Designing a minibinder against CbiX

The target is CbiX, a cobalamin biosynthesis protein from Betaproteobacteria; the sequence used here may be a single domain of it.

Target sequence: MVKKAIILFSHGARDPRWKEPIINVQKLIQAQNPEMIVELAFLELMSPTLSECIEDIISKEIYQMTLVPIFFGQGGHIREDLPKLLAACSQKYPQMDLTVKPAVGEDLGVLQAIAKYCTDQ

Starting minibinder, 89 residues: NDNRPLDPVSREKVRRFMRIVAALERARAAYERGDRGVRFTQAQLDEMFRLYEQVDERIGKSQNDGAPILLLFMQEKIHEGEDHLREVN

The two are predicted to dock like this:
Amino acid sequence: MVKKAIILFSHGARDPRWKEPIINVQKLIQAQNPEMIVELAFLELMSPTLSECIEDIISKEIYQMTLVPIFFGQGGHIREDLPKLLAACSQKYPQMDLTVKPAVGEDLGVLQAIAKYCTDQ
Amino acid sequence: NDNRPLDPVSREKVRRFMRIVAALERARAAYERGDRGVRFTQAQLDEMFRLYEQVDERIGKSQNDGAPILLLFMQEKIHEGEDHLREVN
């Protein structure tokens, strides 16, 4: 059986409490997929960085990964910088099979969940 | 396990937050077109932080699946506000 990992990739923040909602997403995934390895990675301000996260997963002999970008807007830095970062990681670990999902803010179902939560009684 | 929906107080704070998000989006679009007359201010960014902290205080421990998604959405909009002010200043 091939081991797989999910990477929840977010911006990071100076306040460490800001990662708590991401941890909640991690717990929800693991509750319904207990065999799934779910890791957090950050663009800046927090550890691990994406590269550090990938290195750690590979050190556990896991080579199939899905990157889930936790972004709702399209900042120019993210849209242009992430592909370059991923290309560098793929060159360093050619055995890695990395799938990148669209950012969560591009998913209508995610946006509808927010709207429903805000308006249900 | 508590699956309660967003309380009315938090809902009003989110509504106020979303009005500031709309102002930010107008300012960003105008700036990209070269229009310097539509401004997003530090006071507006400070208010976004304050509203986020108040909502997080009320729902940060909620078991409702929507709570973490809402908080992450709000964090992203604050980051966009920070980036805009850094770019224009």

The site on CbiX combines helical residues, including R17, W18, P21, I22, I114 and Y117, with loop residues such as H11, G12 and the stretch from I70 to Q74. All structures and binding effects described here are computed predictions, not experimental measurements.

Each variant is built on, and compared with, the parent sequence, meaning the best design so far. Mutations always refer to the binder. The first parent is the starting design, which the model cannot place on CbiX with confidence.

1. What happens with L6->F/L72->H, which changes a loop and helix 3 together? Result: predicted affinity decreases, and the parent stays. One leucine becomes a larger aromatic residue and the other becomes more polar. Neither design has a reliable pose, so contacts cannot explain the loss or assign it to either mutation.

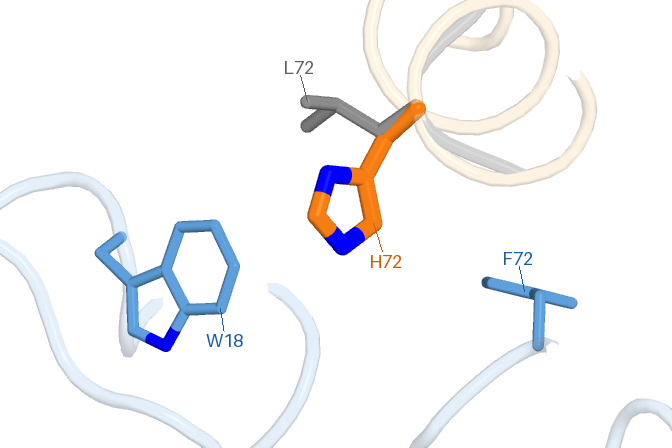
L72->H near target W18 and F72, with the binders overlaid, the old side chain in gray, the new one in orange and target residues in blue. These views use one predicted model apiece and draw its polar contacts as dashes; only those that persist from model to model count as bonds in the text.

2. Does the conservative swap I78->L in helix 3 matter? Result: the variant is a poorer predicted binder and is set aside. The side chain keeps its size and changes only its branching, but with both poses uncertain, the cause is unclear.

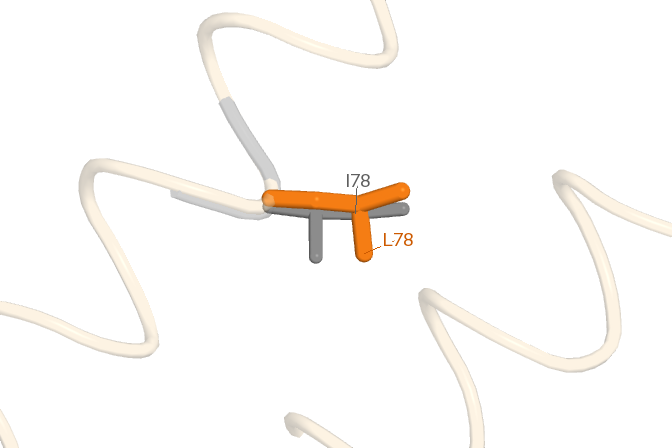
I78->L with the binders overlaid and no target residue near enough to draw.

3. How does E53->V in helix 2 fare? Result: the modelled interaction gets weaker, so E53 stays. Valine replaces a negative charge with a short hydrophobic branch. There are no dependable contacts to compare, before or after.

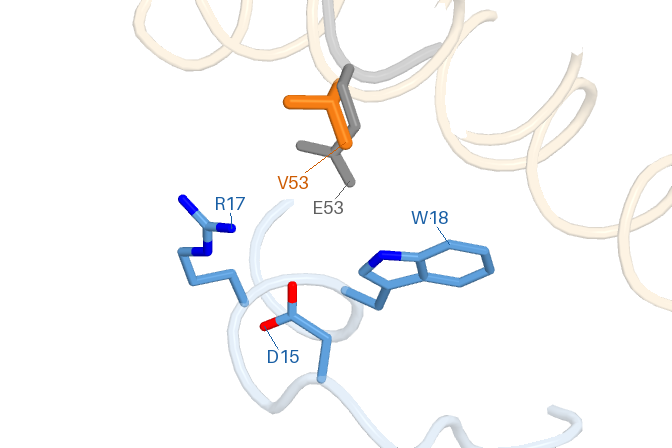
E53->V beside target D15, R17 and W18.

4. What does F73->M do in helix 3? Result: the design is less likely to bind, by the model, and the parent is unchanged. An aromatic ring gives way to a flexible chain, but the binder's placement remains too uncertain to show why that matters.

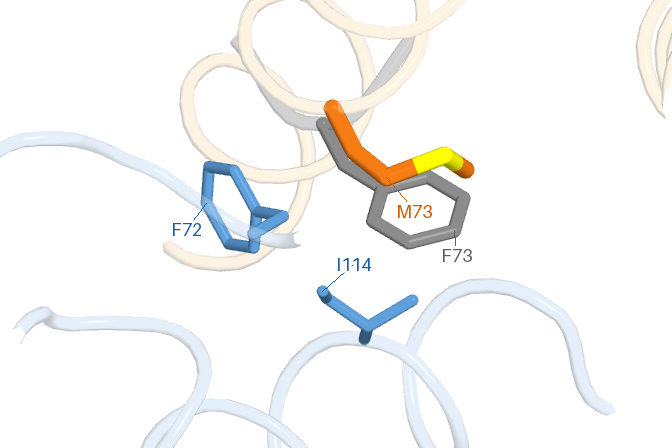
F73->M beside target F72 and I114.

5. What follows from adding a methyl group to helix 3 with G66->A? Result: the modelled interface improves greatly, and this variant becomes the parent sequence. The binder now takes a well-defined pose, with its A66 resting against target A113 and Y117. Alanine favors a helix much more than glycine does, so it may steady this segment while supplying a small hydrophobic contact.

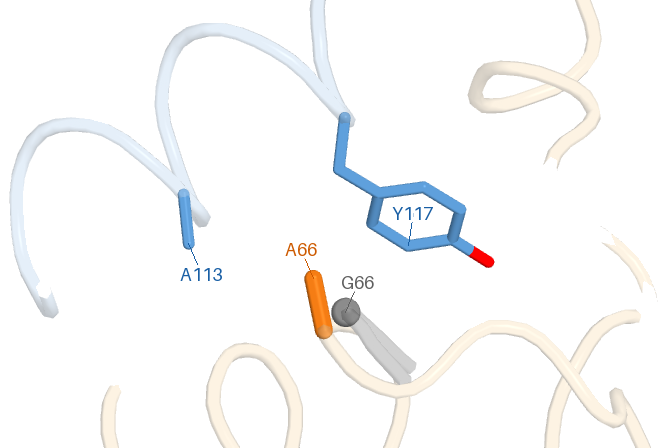
G66->A with target A113 and Y117.

6. One turn along the same helix, what is the effect of I69->L? Result: predicted affinity increases sharply, and L69 joins A66 in the parent. The isoleucine touches target F72 and I114, whereas the leucine keeps only I114, so the contacts alone do not explain the gain. Leucine, which does not branch next to the backbone, may sit more comfortably in the helix.

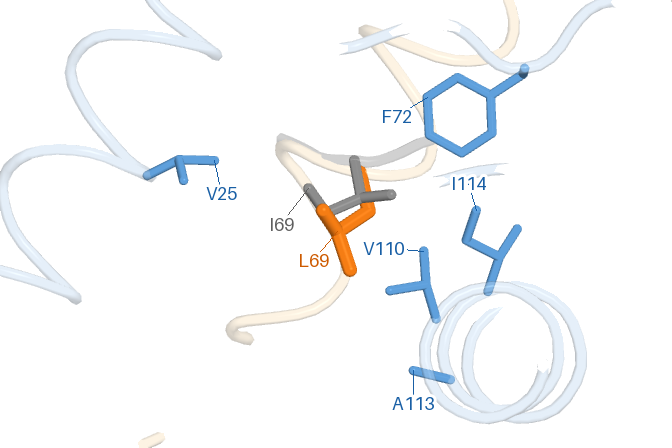
I69->L among target V25, F72, V110, A113 and I114.

7. How does the design respond to A67->R in helix 3? Result: it is a far poorer predicted binder, and A67 is retained. The alanine lies against target Y117; with arginine, the model loses confidence in the pose. A long, charged side chain probably fits badly so close to that ring.

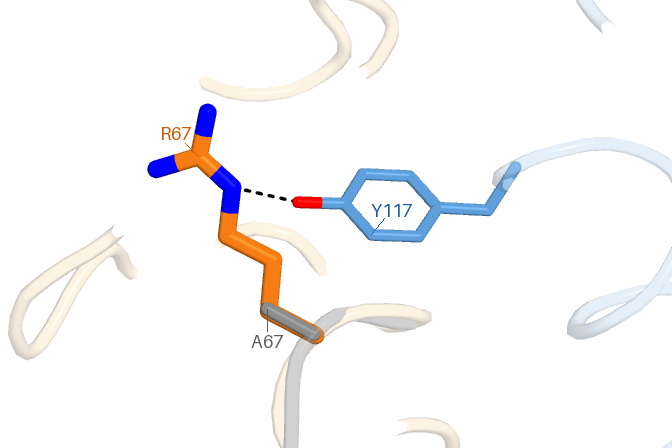
A67->R next to target Y117.

8. What if helix 3 takes an aromatic ring through L69->F? Result: predicted affinity is about the same, and the parent keeps leucine. Phenylalanine preserves the contact with target I114 and also reaches V25, F72 and V110. Elsewhere, binder E76 gains hydrogen bonds to the backbone of target F72 and G73, while binder R11 stops packing against target C118. This hydrophobic patch seems to accept either side chain, with no clear reward for the extra contacts.

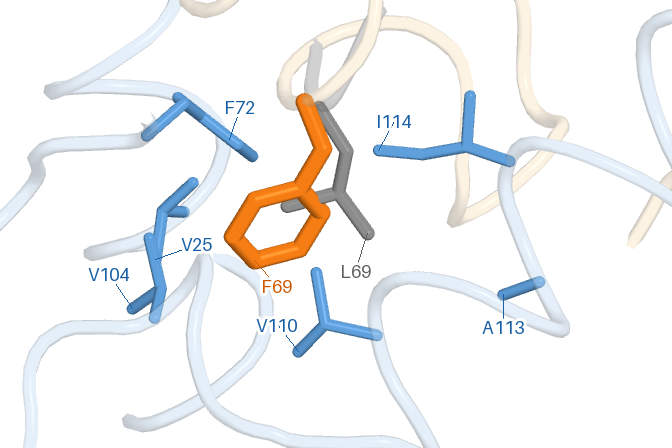
L69->F among target V25, F72, V104, V110, A113 and I114.

9. What comes of N64->L/H79->E, in a loop and helix 3 respectively? Result: the modelled interaction gets much weaker, and both mutations are dropped. In the parent, binder N64 touches target Y117, while binder H79 sits against target H11 and W18 and hydrogen bonds to the G12 backbone. The variant has no reliable pose. Glutamate may be a poor substitute for the histidine ring, but either mutation could be responsible.

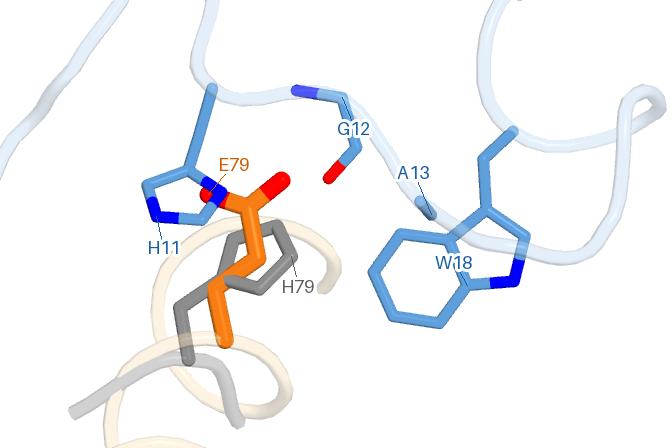
H79->E with target H11, G12, A13 and W18.

10. Does Q75->I in helix 3 change the prediction? Result: the modelled interface deteriorates badly, so Q75 stays. The glutamine both leans on target W18 and hydrogen bonds to its backbone. Isoleucine's side chain cannot make that bond and has a different shape, which may explain why the pose becomes uncertain.

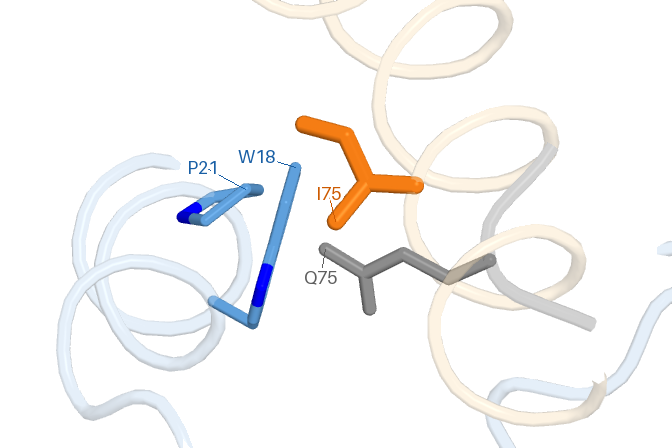
Q75->I beside target W18 and P21.

11. How does the helix 3 pair L72->W/Q75->M compare? Result: by the model, this variant is much less likely to bind, and it is discarded. Binder L72 normally nestles among target P21, I22 and I70, with binder Q75 engaging target W18, but the variant cannot be placed confidently. Tryptophan may be too bulky, and methionine, like isoleucine, lacks glutamine's amide. Their effects cannot be separated here.

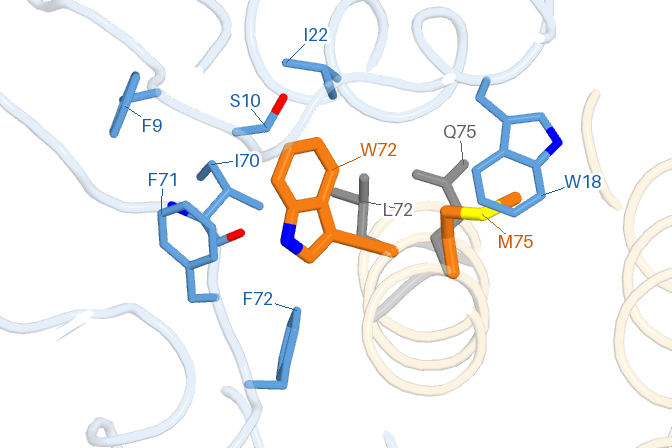
L72->W/Q75->M in an overlay of the two designs, with target residues including W18, I22, I70, F71 and F72.

12. What about R11->I/H79->T, spanning helices 1 and 3? Result: predicted affinity decreases steeply, and the parent stands. Binder R11 lies along target C118, T119 and D120 and forms a salt bridge with D120, whereas isoleucine only grazes C118. Threonine at binder position 79 keeps target H11 but loses W18 and the bond to G12. Binder L69 gains a contact with target V110, and binder E76 a bond to the target G73 backbone, apparently without compensating. Both variants that replace H79 fare poorly, though neither isolates it.

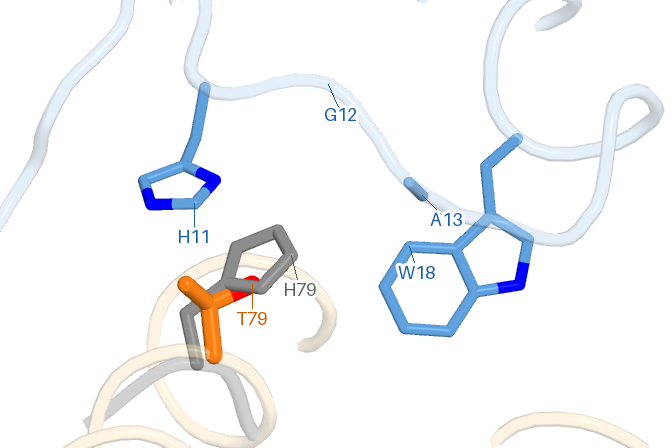
H79->T with target H11, G12, A13 and W18.

13. What happens when D56->F/E76->D alters helices 2 and 3? Result: the modelled interaction gets stronger, and both mutations enter the parent sequence. Binder D56 has no lasting target contact, while F56 lies against target R17 and E20, plausibly along their hydrocarbon portions. Binder D76 keeps the glutamate's contacts with target F71 and F72 and adds hydrogen bonds to the backbone of F72 and G73, suggesting that a shorter acid suits this loop. Meanwhile, binder P5 meets target D120, and binder R11 trades its C118 packing and D120 salt bridge for a bond to the target C118 backbone. The credit belongs to the pair, since neither mutation is tested alone.

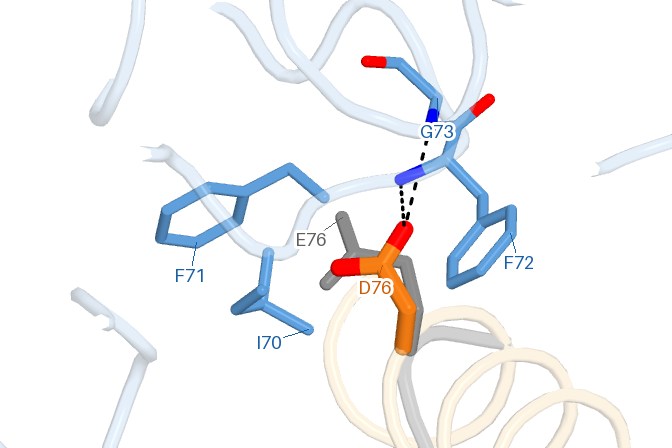
E76->D beside target I70, F71, F72 and G73.

14. How does E57->W in helix 2 turn out? Result: predicted affinity is essentially unchanged, and E57 remains. The glutamate's salt bridge with target R17 disappears, and tryptophan finds no steady partner, although binder R28 gains a hydrogen bond to the backbone of target Q74. The salt bridge may contribute little, or the new bond may offset its loss.

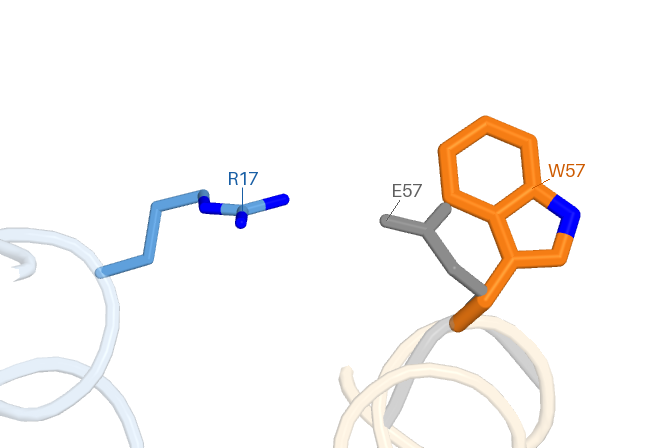
E57->W near target R17.

15. What does the loop mutation G60->Q bring? Result: the variant is about as likely to bind, by the model, and is not carried forward. Glycine only brushes target N24, whereas glutamine hydrogen bonds to target E20 and N24. Binder R11 and A66 also regain packing against target C118 and A113, respectively. The new bonds may be worth little because these polar groups could equally bond with water.

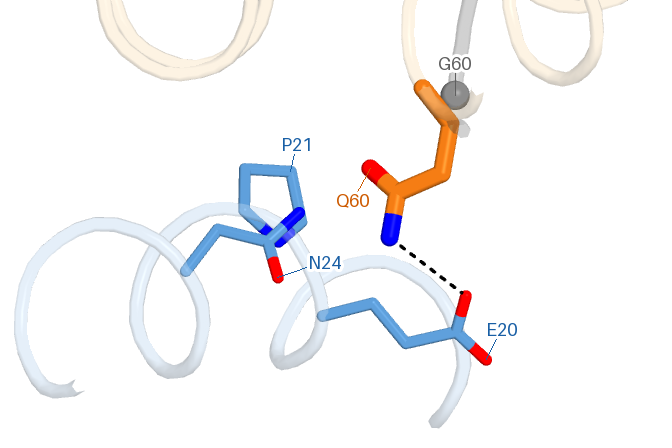
G60->Q with target E20, P21 and N24.

16. How does F73->M in helix 3 behave in the present parent? Result: the modelled interaction holds roughly level, and F73 is kept. Methionine maintains the contact with target F72 and adds target I114, so a flexible hydrophobic chain appears able to stand in for the ring. The same mutation is unfavorable in variant 4, showing that its predicted effect depends on the surrounding sequence.

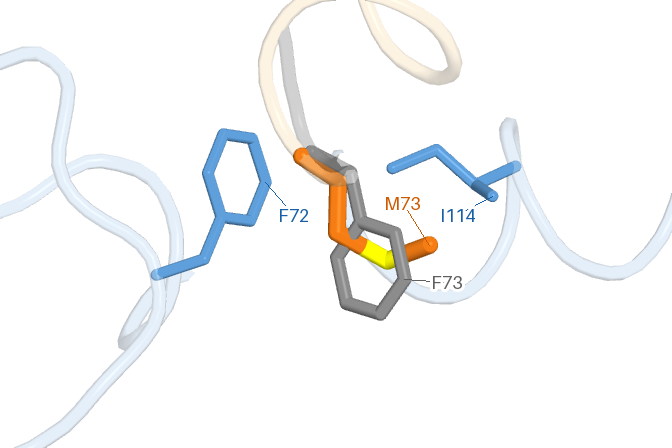
F73->M next to target F72 and I114.

17. What is the effect of S62->V/F73->I, in a loop and helix 3? Result: the design is a much poorer predicted binder, and neither mutation is adopted. Binder S62 lightly touches target Y117, while valine has no stable contact. Binder I73 reaches target F72 and I114, just as methionine does. Elsewhere, binder R11 loses its bond to target C118, and binder D65 loses contact with target L28. Both new residues branch next to the backbone and might strain the local structure, but the contacts do not reveal which matters more.

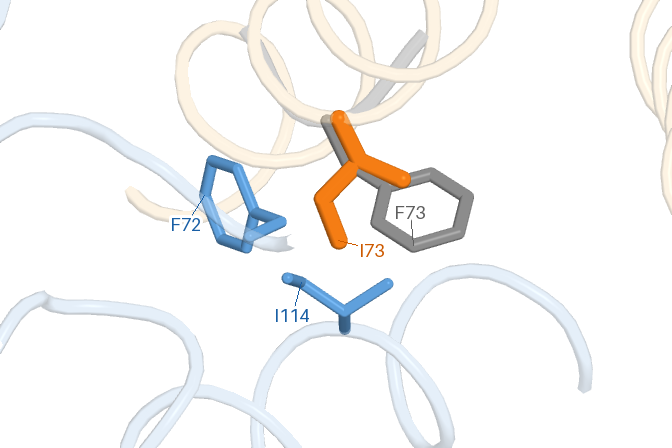
F73->I next to target F72 and I114.

The best design overall is variant 13, which carries D56->F/G66->A/I69->L/E76->D. It is a far better predicted binder than the start and has a confidently modelled interface.

Final sequence: NDNRPLDPVSREKVRRFMRIVAALERARAAYERGDRGVRFTQAQLDEMFRLYEQVFERIGKSQNDAAPLLLLFMQDKIHEGEDHLREVN

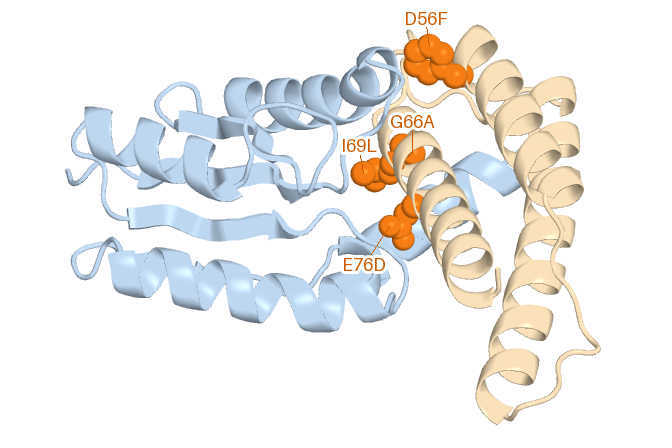
The final complex, with CbiX in pale blue, the binder in pale orange and side chains that differ from the start as orange spheres.

So what does CbiX want from a binder? The predictions favor a largely hydrophobic helix 3 laid across the site. The clearest preferences are alanine at binder positions 66 and 67, against target Y117, and leucine or phenylalanine at 69, against target I114. Binder L72 covers target P21, I22 and I70, while phenylalanine at binder position 73, or methionine once the pose is established, meets target F72.

Farther along the helix, the model favors polar side chains that bond to the target backbone: binder Q75 to W18 and, on the evidence of paired mutations only, binder D76 to F72 and G73 and binder H79 to G12. Binder F49, Y52 and I78 add packing around target W18. Binder F56, favored together with D76, joins the acidic E53 and E57 at target R17, and binder P5, L6 and R11 engage the target's C-terminal end.

The predictions argue against glycine at binder position 66, arginine at 67 and isoleucine at 69 or 75. Less directly, they discourage a bulky residue at 72, replacing H79, and combining valine at 62 with isoleucine at 73. Extra contacts alone, as with F69 or Q60, do not raise predicted affinity.